Scientist: The target is a thioredoxin-like fold domain-containing protein from unclassified candidate division Zixibacteria.

Its sequence is: MARKIEVFTAGCPICTETLELVKSATKDCGCQVMEKRFVDKAYADEAKSYGIKAMPAIVVDGVLVYEGRPERKWAGAMLKL

The starting minibinder is: SNLSPEEREEKVMIYVYIMLAVKGMDIIKEKRRQGYSEEEIEEIFEEMEKEARKIAERKVDEMF

Predicted structure:
Amino acid sequence: MARKIEVFTAGCPICTETLELVKSATKDCGCQVMEKRFVDKAYADEAKSYGIKAMPAIVVDGVLVYEGRPERKWAGAMLKL
Amino acid sequence: SNLSPEEREEKVMIYVYIMLAVKGMDIIKEKRRQGYSEEEIEEIFEEMEKEARKIAERKVDEMF
Repeated sequence: MARKIEVFTAGCPICTETLELVKSATKDCGCQVMEKRFVDKAYADEAKSYGIKAMPAIVVDGVLVYEGRPERKWAGAMLKL
Repeated sequence: SNLSPEEREEKVMIYVYIMLAVKGMDIIKEKRRQGYSEEEIEEIFEEMEKEARKIAERKVDEMF
């Protein structure tokens, strides 16, 4: 249950709220939560490597969970893990 | 509080997806390893989503 969670952000209010939701939902799992701000070129390059085109984006153990908005289509993608 | 229904729903779904990814996907991977059908996997996922949503609504309402 300890997981690596990368939260790619662009400095917007929804990005800040998303990070707080991630921290709340992972409070008890011993997970590593990392905010990766897109303004940092290294993190922007990492975002490109995941195919991320919208912020905020959440990556769990190297798998993109969703980007932009948490729409139903991401449930189907998550099931393919 | 200050959230529109749309804002609240978005935050609830964020929380749900995090819970499913962090806590639910190991269950799904094990079920696939055991040979459960795609239909059975979808049903299990739907039940986990329903339970996660109950928790998420409570947490979002507390936080916002």

Colleague: All structures and binding effects here are computed predictions, not laboratory measurements.

Scientist: For predicted binding, is the binder mutant with V22W and F45W an upgrade or a downgrade?

Colleague: A downgrade. In the binder's first helix, W22 reaches target T26, D28 and C31 and bonds to target A25's backbone, but loses valine's backbone hydrogen bond to target R3. In the second helix, W45 keeps target A75 and M78 but loses L79. Either bulky ring could be responsible.

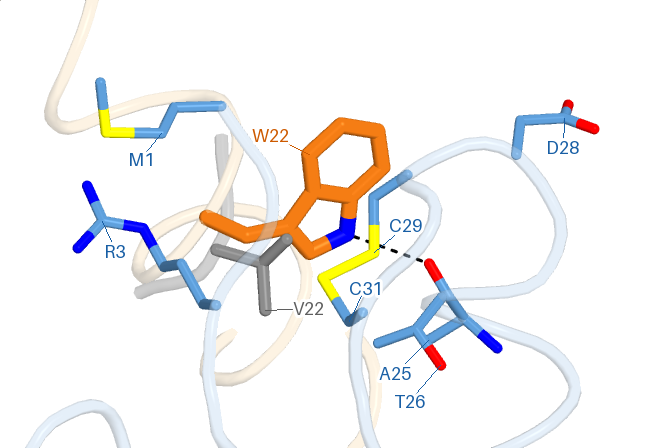
V22W near target R3, A25, T26, D28, C29 and C31, with the old side chain gray, the new one orange and target residues blue. The close-ups each come from a single predicted structure, whose polar contacts are dashed; the discussion ignores those that don't recur across predictions.

Scientist: Do K11Y and F45I reduce the starting design's predicted affinity?

Colleague: Yes, they reduce it. Tyrosine at first-helix position 11 still touches target E17 but cannot form lysine's salt bridge with it. Binder I45 meets target W74 instead of A75, M78 and L79. Both the charge pair and the phenyl ring's reach may be missed.

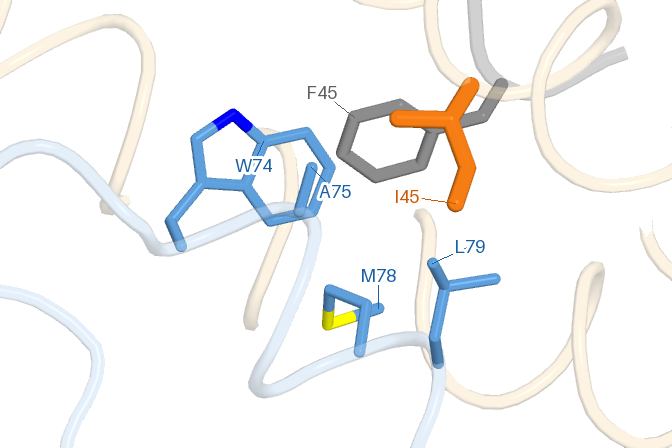
F45I beside target W74, A75, M78 and L79.

Scientist: Do Y15L and E42D make the modelled binder stickier?

Colleague: No, less sticky. Binder Y15, in the first helix, lies across target L21, S24 and A25 and hydrogen-bonds to S24, whereas leucine reaches only L21. Second-helix position 42 just grazes target L79 either way, so losing tyrosine seems the likelier cause.

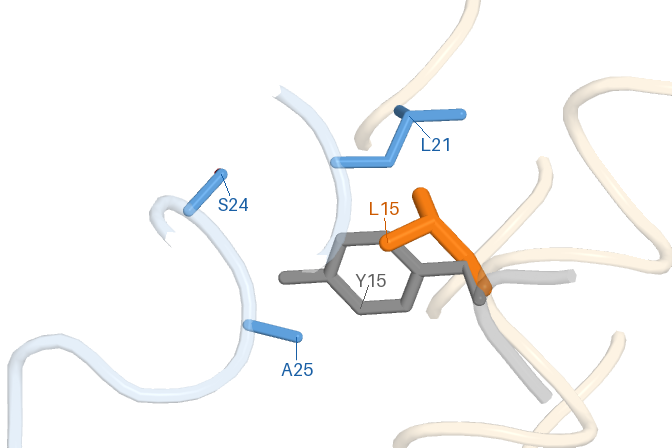
Y15L with target L21, S24 and A25.

Scientist: Where does the mutant with R32K and F64R stand against the current lead in predicted binding?

Colleague: Far behind. Binder K32 preserves arginine's hydrogen bond to the backbone of target L79. At the binder's tail, F64 rests against target E17 and L21, while arginine finds no stable partner. I suspect a charged side chain covers that leucine poorly, though binder E10 also loses its salt bridge to target R69.

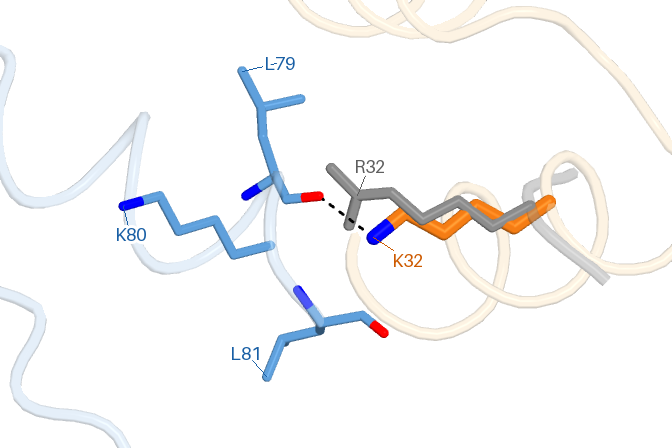
R32K near target L79, K80 and L81.

Scientist: What is the computed net effect of Y15I and L20Y on binding?

Colleague: A large net loss. In the first helix, Y20 adds contact with target W74 and a hydrogen bond to target M78's backbone. Binder I15, however, loses target S24. This again suggests that an aliphatic side chain cannot replace Y15, although the larger residue at position 20 may share the blame.

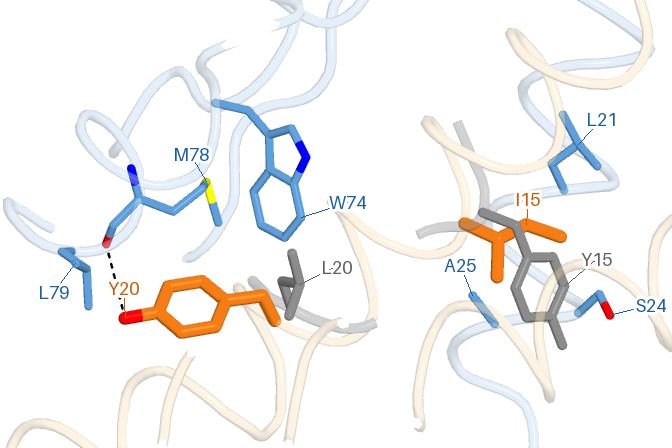
Y15I and L20Y with target L21, S24, A25, W74 and M78.

Scientist: Is A21F with F45G a predicted upgrade or downgrade?

Colleague: A downgrade. Binder A21, in the first helix, nestles against target V60, V65 and M78. Phenylalanine there gains a backbone hydrogen bond to target R3 but loses V60. Glycine at 45 has no side chain to cover target A75, M78 and L79, which plausibly leaves that hydrophobic patch exposed.

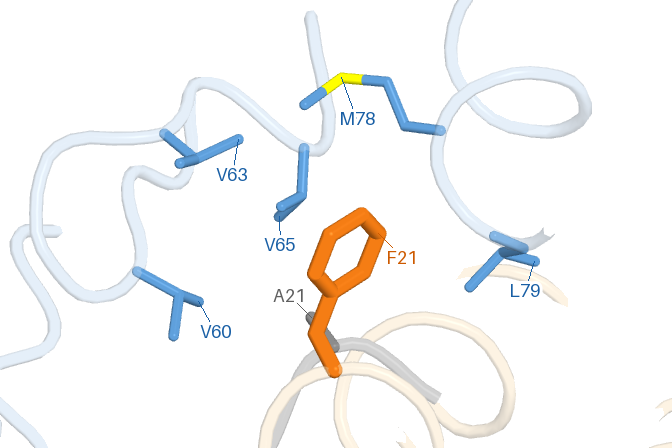
A21F among target V60, V65 and M78.

Scientist: Are E10K and Y15F expected to reduce affinity?

Colleague: Yes, they are. Reversing the charge at first-helix position 10 removes the salt bridge to target R69 and the contact with P70. Binder F15 still lies against target S24 and A25 but lacks the hydroxyl for hydrogen bonding. Either loss could matter, and the starting design remains the current lead.

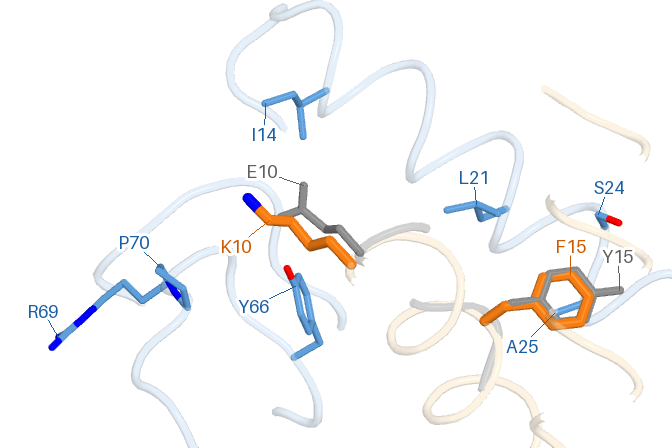
Y15F and E10K with target S24, A25, R69 and P70.

Scientist: Do E10D and Y17F make the binder stickier in the predictions?

Colleague: Yes, stickier, and both carry forward. The shorter D10 keeps target R69 and P70, and binder E6 now also pairs with that arginine. First-helix F17 gives up tyrosine's hydrogen bond to target E71's backbone but stays among target Y66, P70 and W74 and adds V65. That largely nonpolar site may suit a ring without a hydroxyl, but neither mutation can take the credit alone.

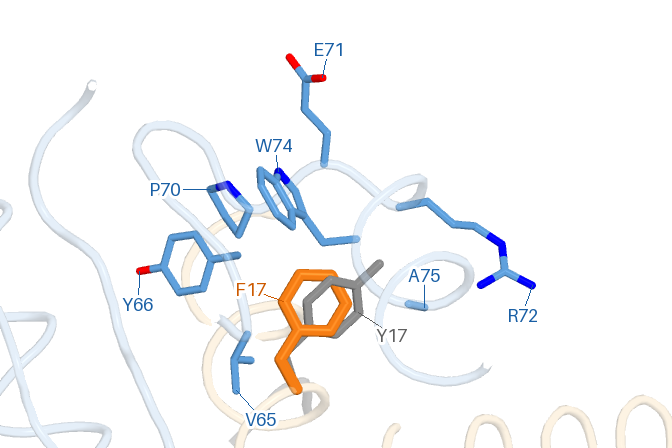
Y17F among target V65, Y66, P70, E71 and W74.

Scientist: Where does I18V with E42A stand relative to this new lead?

Colleague: Roughly level in predicted binding, so neither is kept. First-helix I18 touches target V22, A25 and I58, while the smaller valine retains only A25. Binder position 42 still only skims target L79. The contacts don't explain why the trimming is tolerated.

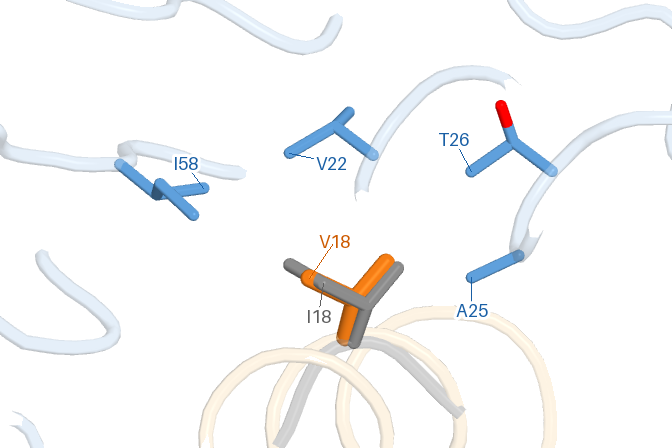
I18V beside target V22, A25 and I58.

Scientist: What net effect on binding is predicted for K11P and Y15Q?

Colleague: A large net loss. The binder can't be placed reliably, so its new contacts are unknown. In the current lead, K11 pairs with target E17 and Y15 hydrogen-bonds to target S24. Proline removes the charge and may distort the helix, while glutamine removes the aromatic surface.

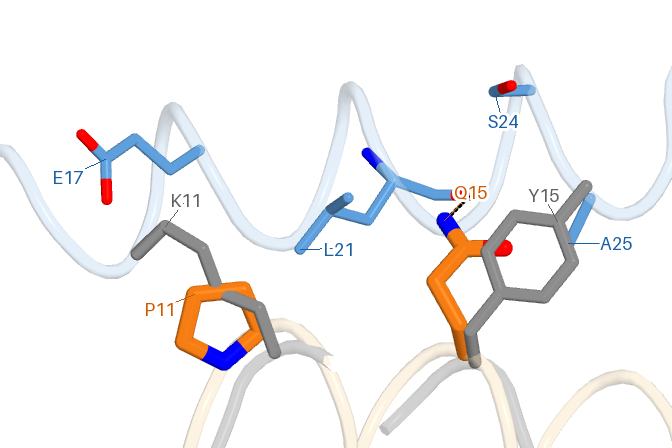
Y15Q and K11P with target E17, L21, S24 and A25.

Scientist: For modelled binding, is I28L with F45Y an upgrade or a downgrade?

Colleague: An upgrade, and both join the current lead. First-helix L28 only brushes target L79, where isoleucine sat against it. Binder Y45 keeps that leucine contact and gains a hydrogen bond to target A75's backbone. Adding a polar group while keeping the ring may help, though the mutations' effects can't be separated.

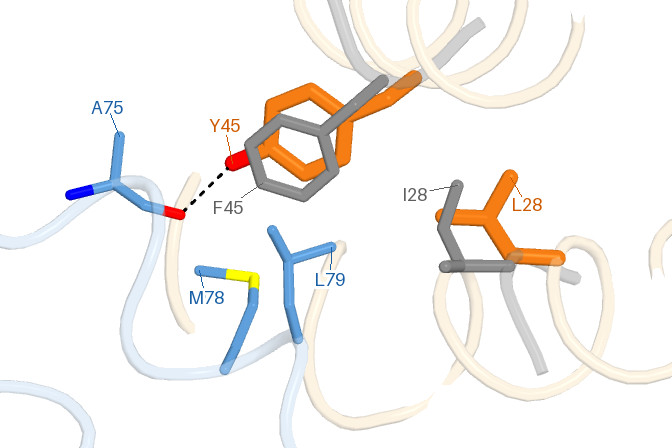
F45Y and I28L near target A75, M78 and L79.

Scientist: Do M63H and F64M reduce the computed affinity?

Colleague: Yes, sharply. Binder M63, ending the second helix, lies against target E20, L21 and S24, but histidine merely grazes S24. Methionine at 64 loses phenylalanine's hold on target E17 and L21. The original pair seems to form a hydrophobic cover over that leucine.

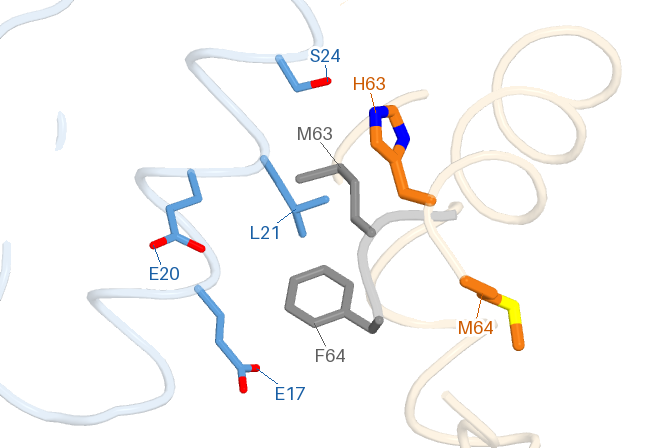
M63H and F64M with target E17, E20, L21 and S24.

Scientist: Are E49D and F64H predicted to make the binder stickier?

Colleague: No, much less sticky. Second-helix E49 forms a salt bridge with target R72, which aspartate loses, perhaps through its shorter reach. Binder H64 makes no lasting contact with target E17 or L21, suggesting that a smaller, more polar ring is a poor substitute.

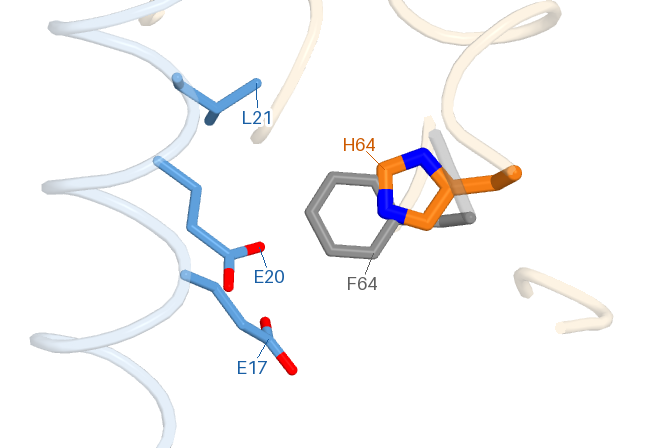
F64H beside target E17, E20 and L21.

Scientist: Where do F17W and K23Y put predicted binding relative to the current lead?

Colleague: Ahead, so both are kept. Binder W17 loses target V65 but lays its larger ring against target Y66, P70, W74, A75 and M78. First-helix K23 hardly reaches target M1, whereas Y23 meets target C29 and hydrogen-bonds to target A25's backbone, as binder Y15 now does too. Either new ring may help. The gain comes despite losing the bonds from binder Y45 to target A75 and from binder E49 to target R72, so neither looks essential.

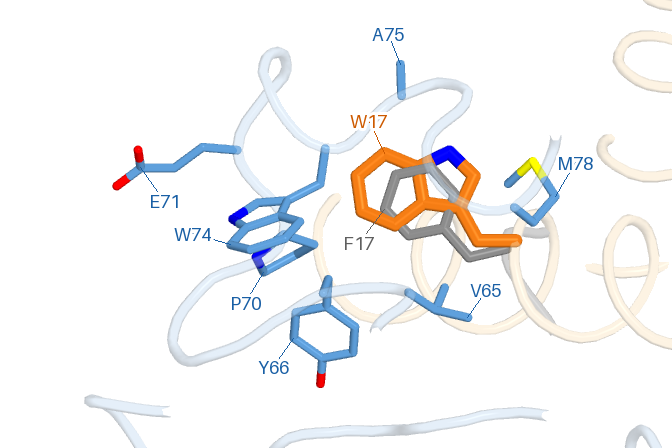
F17W among target V65, Y66, P70, W74, A75 and M78.

Scientist: What is the net effect of Y45F and F64Y on modelled binding?

Colleague: A large net loss. Binder F45 keeps target M78 and L79 and adds A75, while Y64 only skims target E17, E20 and L21. A hydroxyl may be enough to unseat the tail. Position 45 could contribute, but every mutant replacing F64 fares much worse.

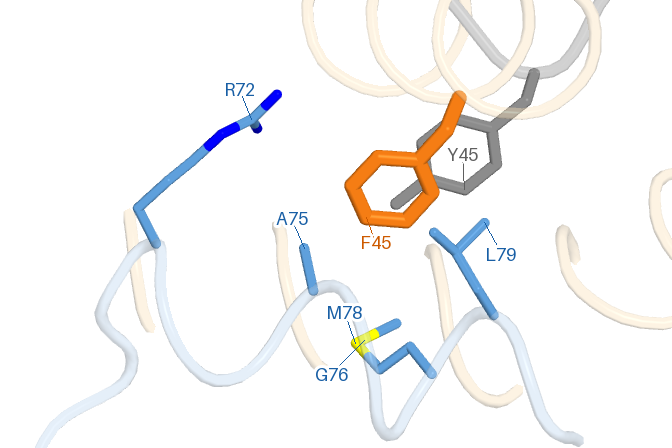
Y45F near target A75, M78 and L79.

Scientist: Is W17Y with M63Q an upgrade or a downgrade for expected binding?

Colleague: A steep downgrade. Binder Y17 regains the hydrogen bond to target E71's backbone but loses target Y66 and M78. The polar Q63 makes only glancing contact with target E20, L21 and S24, and binder Y15 loses its hydrogen bonds to that serine. Poorer hydrophobic packing at both mutated sites is a plausible reason.

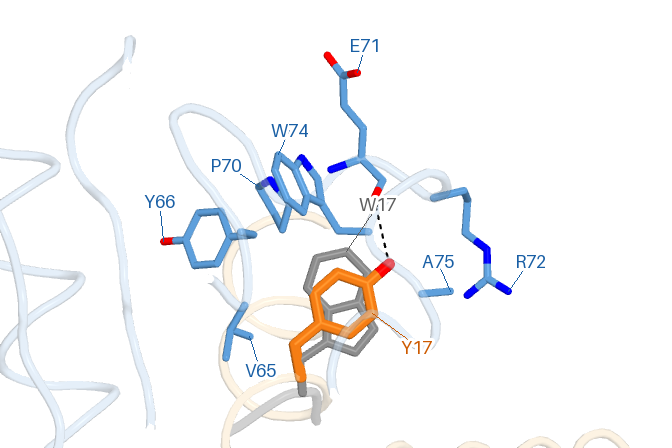
W17Y with target Y66, P70, E71, W74 and A75.

Scientist: Which design is best overall?

Colleague: The one carrying E10D, Y17W, K23Y, I28L and F45Y. It is predicted to bind far better than the start, with a confidently modelled interface.

Its sequence is: SNLSPEEREDKVMIYVWIMLAVYGMDILKEKRRQGYSEEEIEEIYEEMEKEARKIAERKVDEMF

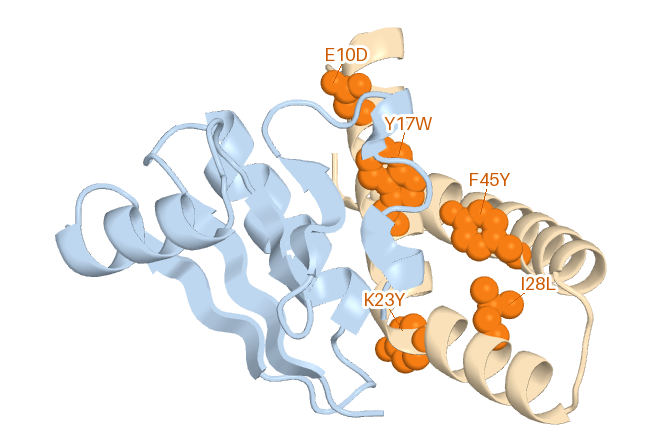
The whole final complex, with the target pale blue, the binder pale orange and side chains that differ from the start as orange spheres.

Scientist: What does this target want from a binder?

Colleague: Because the mutations come in pairs, single-position preferences are inferences. The predictions favor a hydrophobic first-helix face built from binder I14, I18, A21 and M25, with a large aromatic at 17 against target Y66, P70 and W74. They favor tyrosines at 15 and 23, hydrogen-bonding around target S24 and A25, and another at 45 beside target M78 and L79. Complementary charges surround these: acids at 6 and 10 for target R69, lysine at 11 for target E17, and aspartate at 26 for target R3. Binder M63 and F64 cover target L21.

The predictions disfavor replacing that terminal pair or binder Y15, reversing the charge at 10, removing it at 11, and putting glycine, isoleucine or tryptophan at 45. An added hydrogen bond alone does not ensure better predicted binding.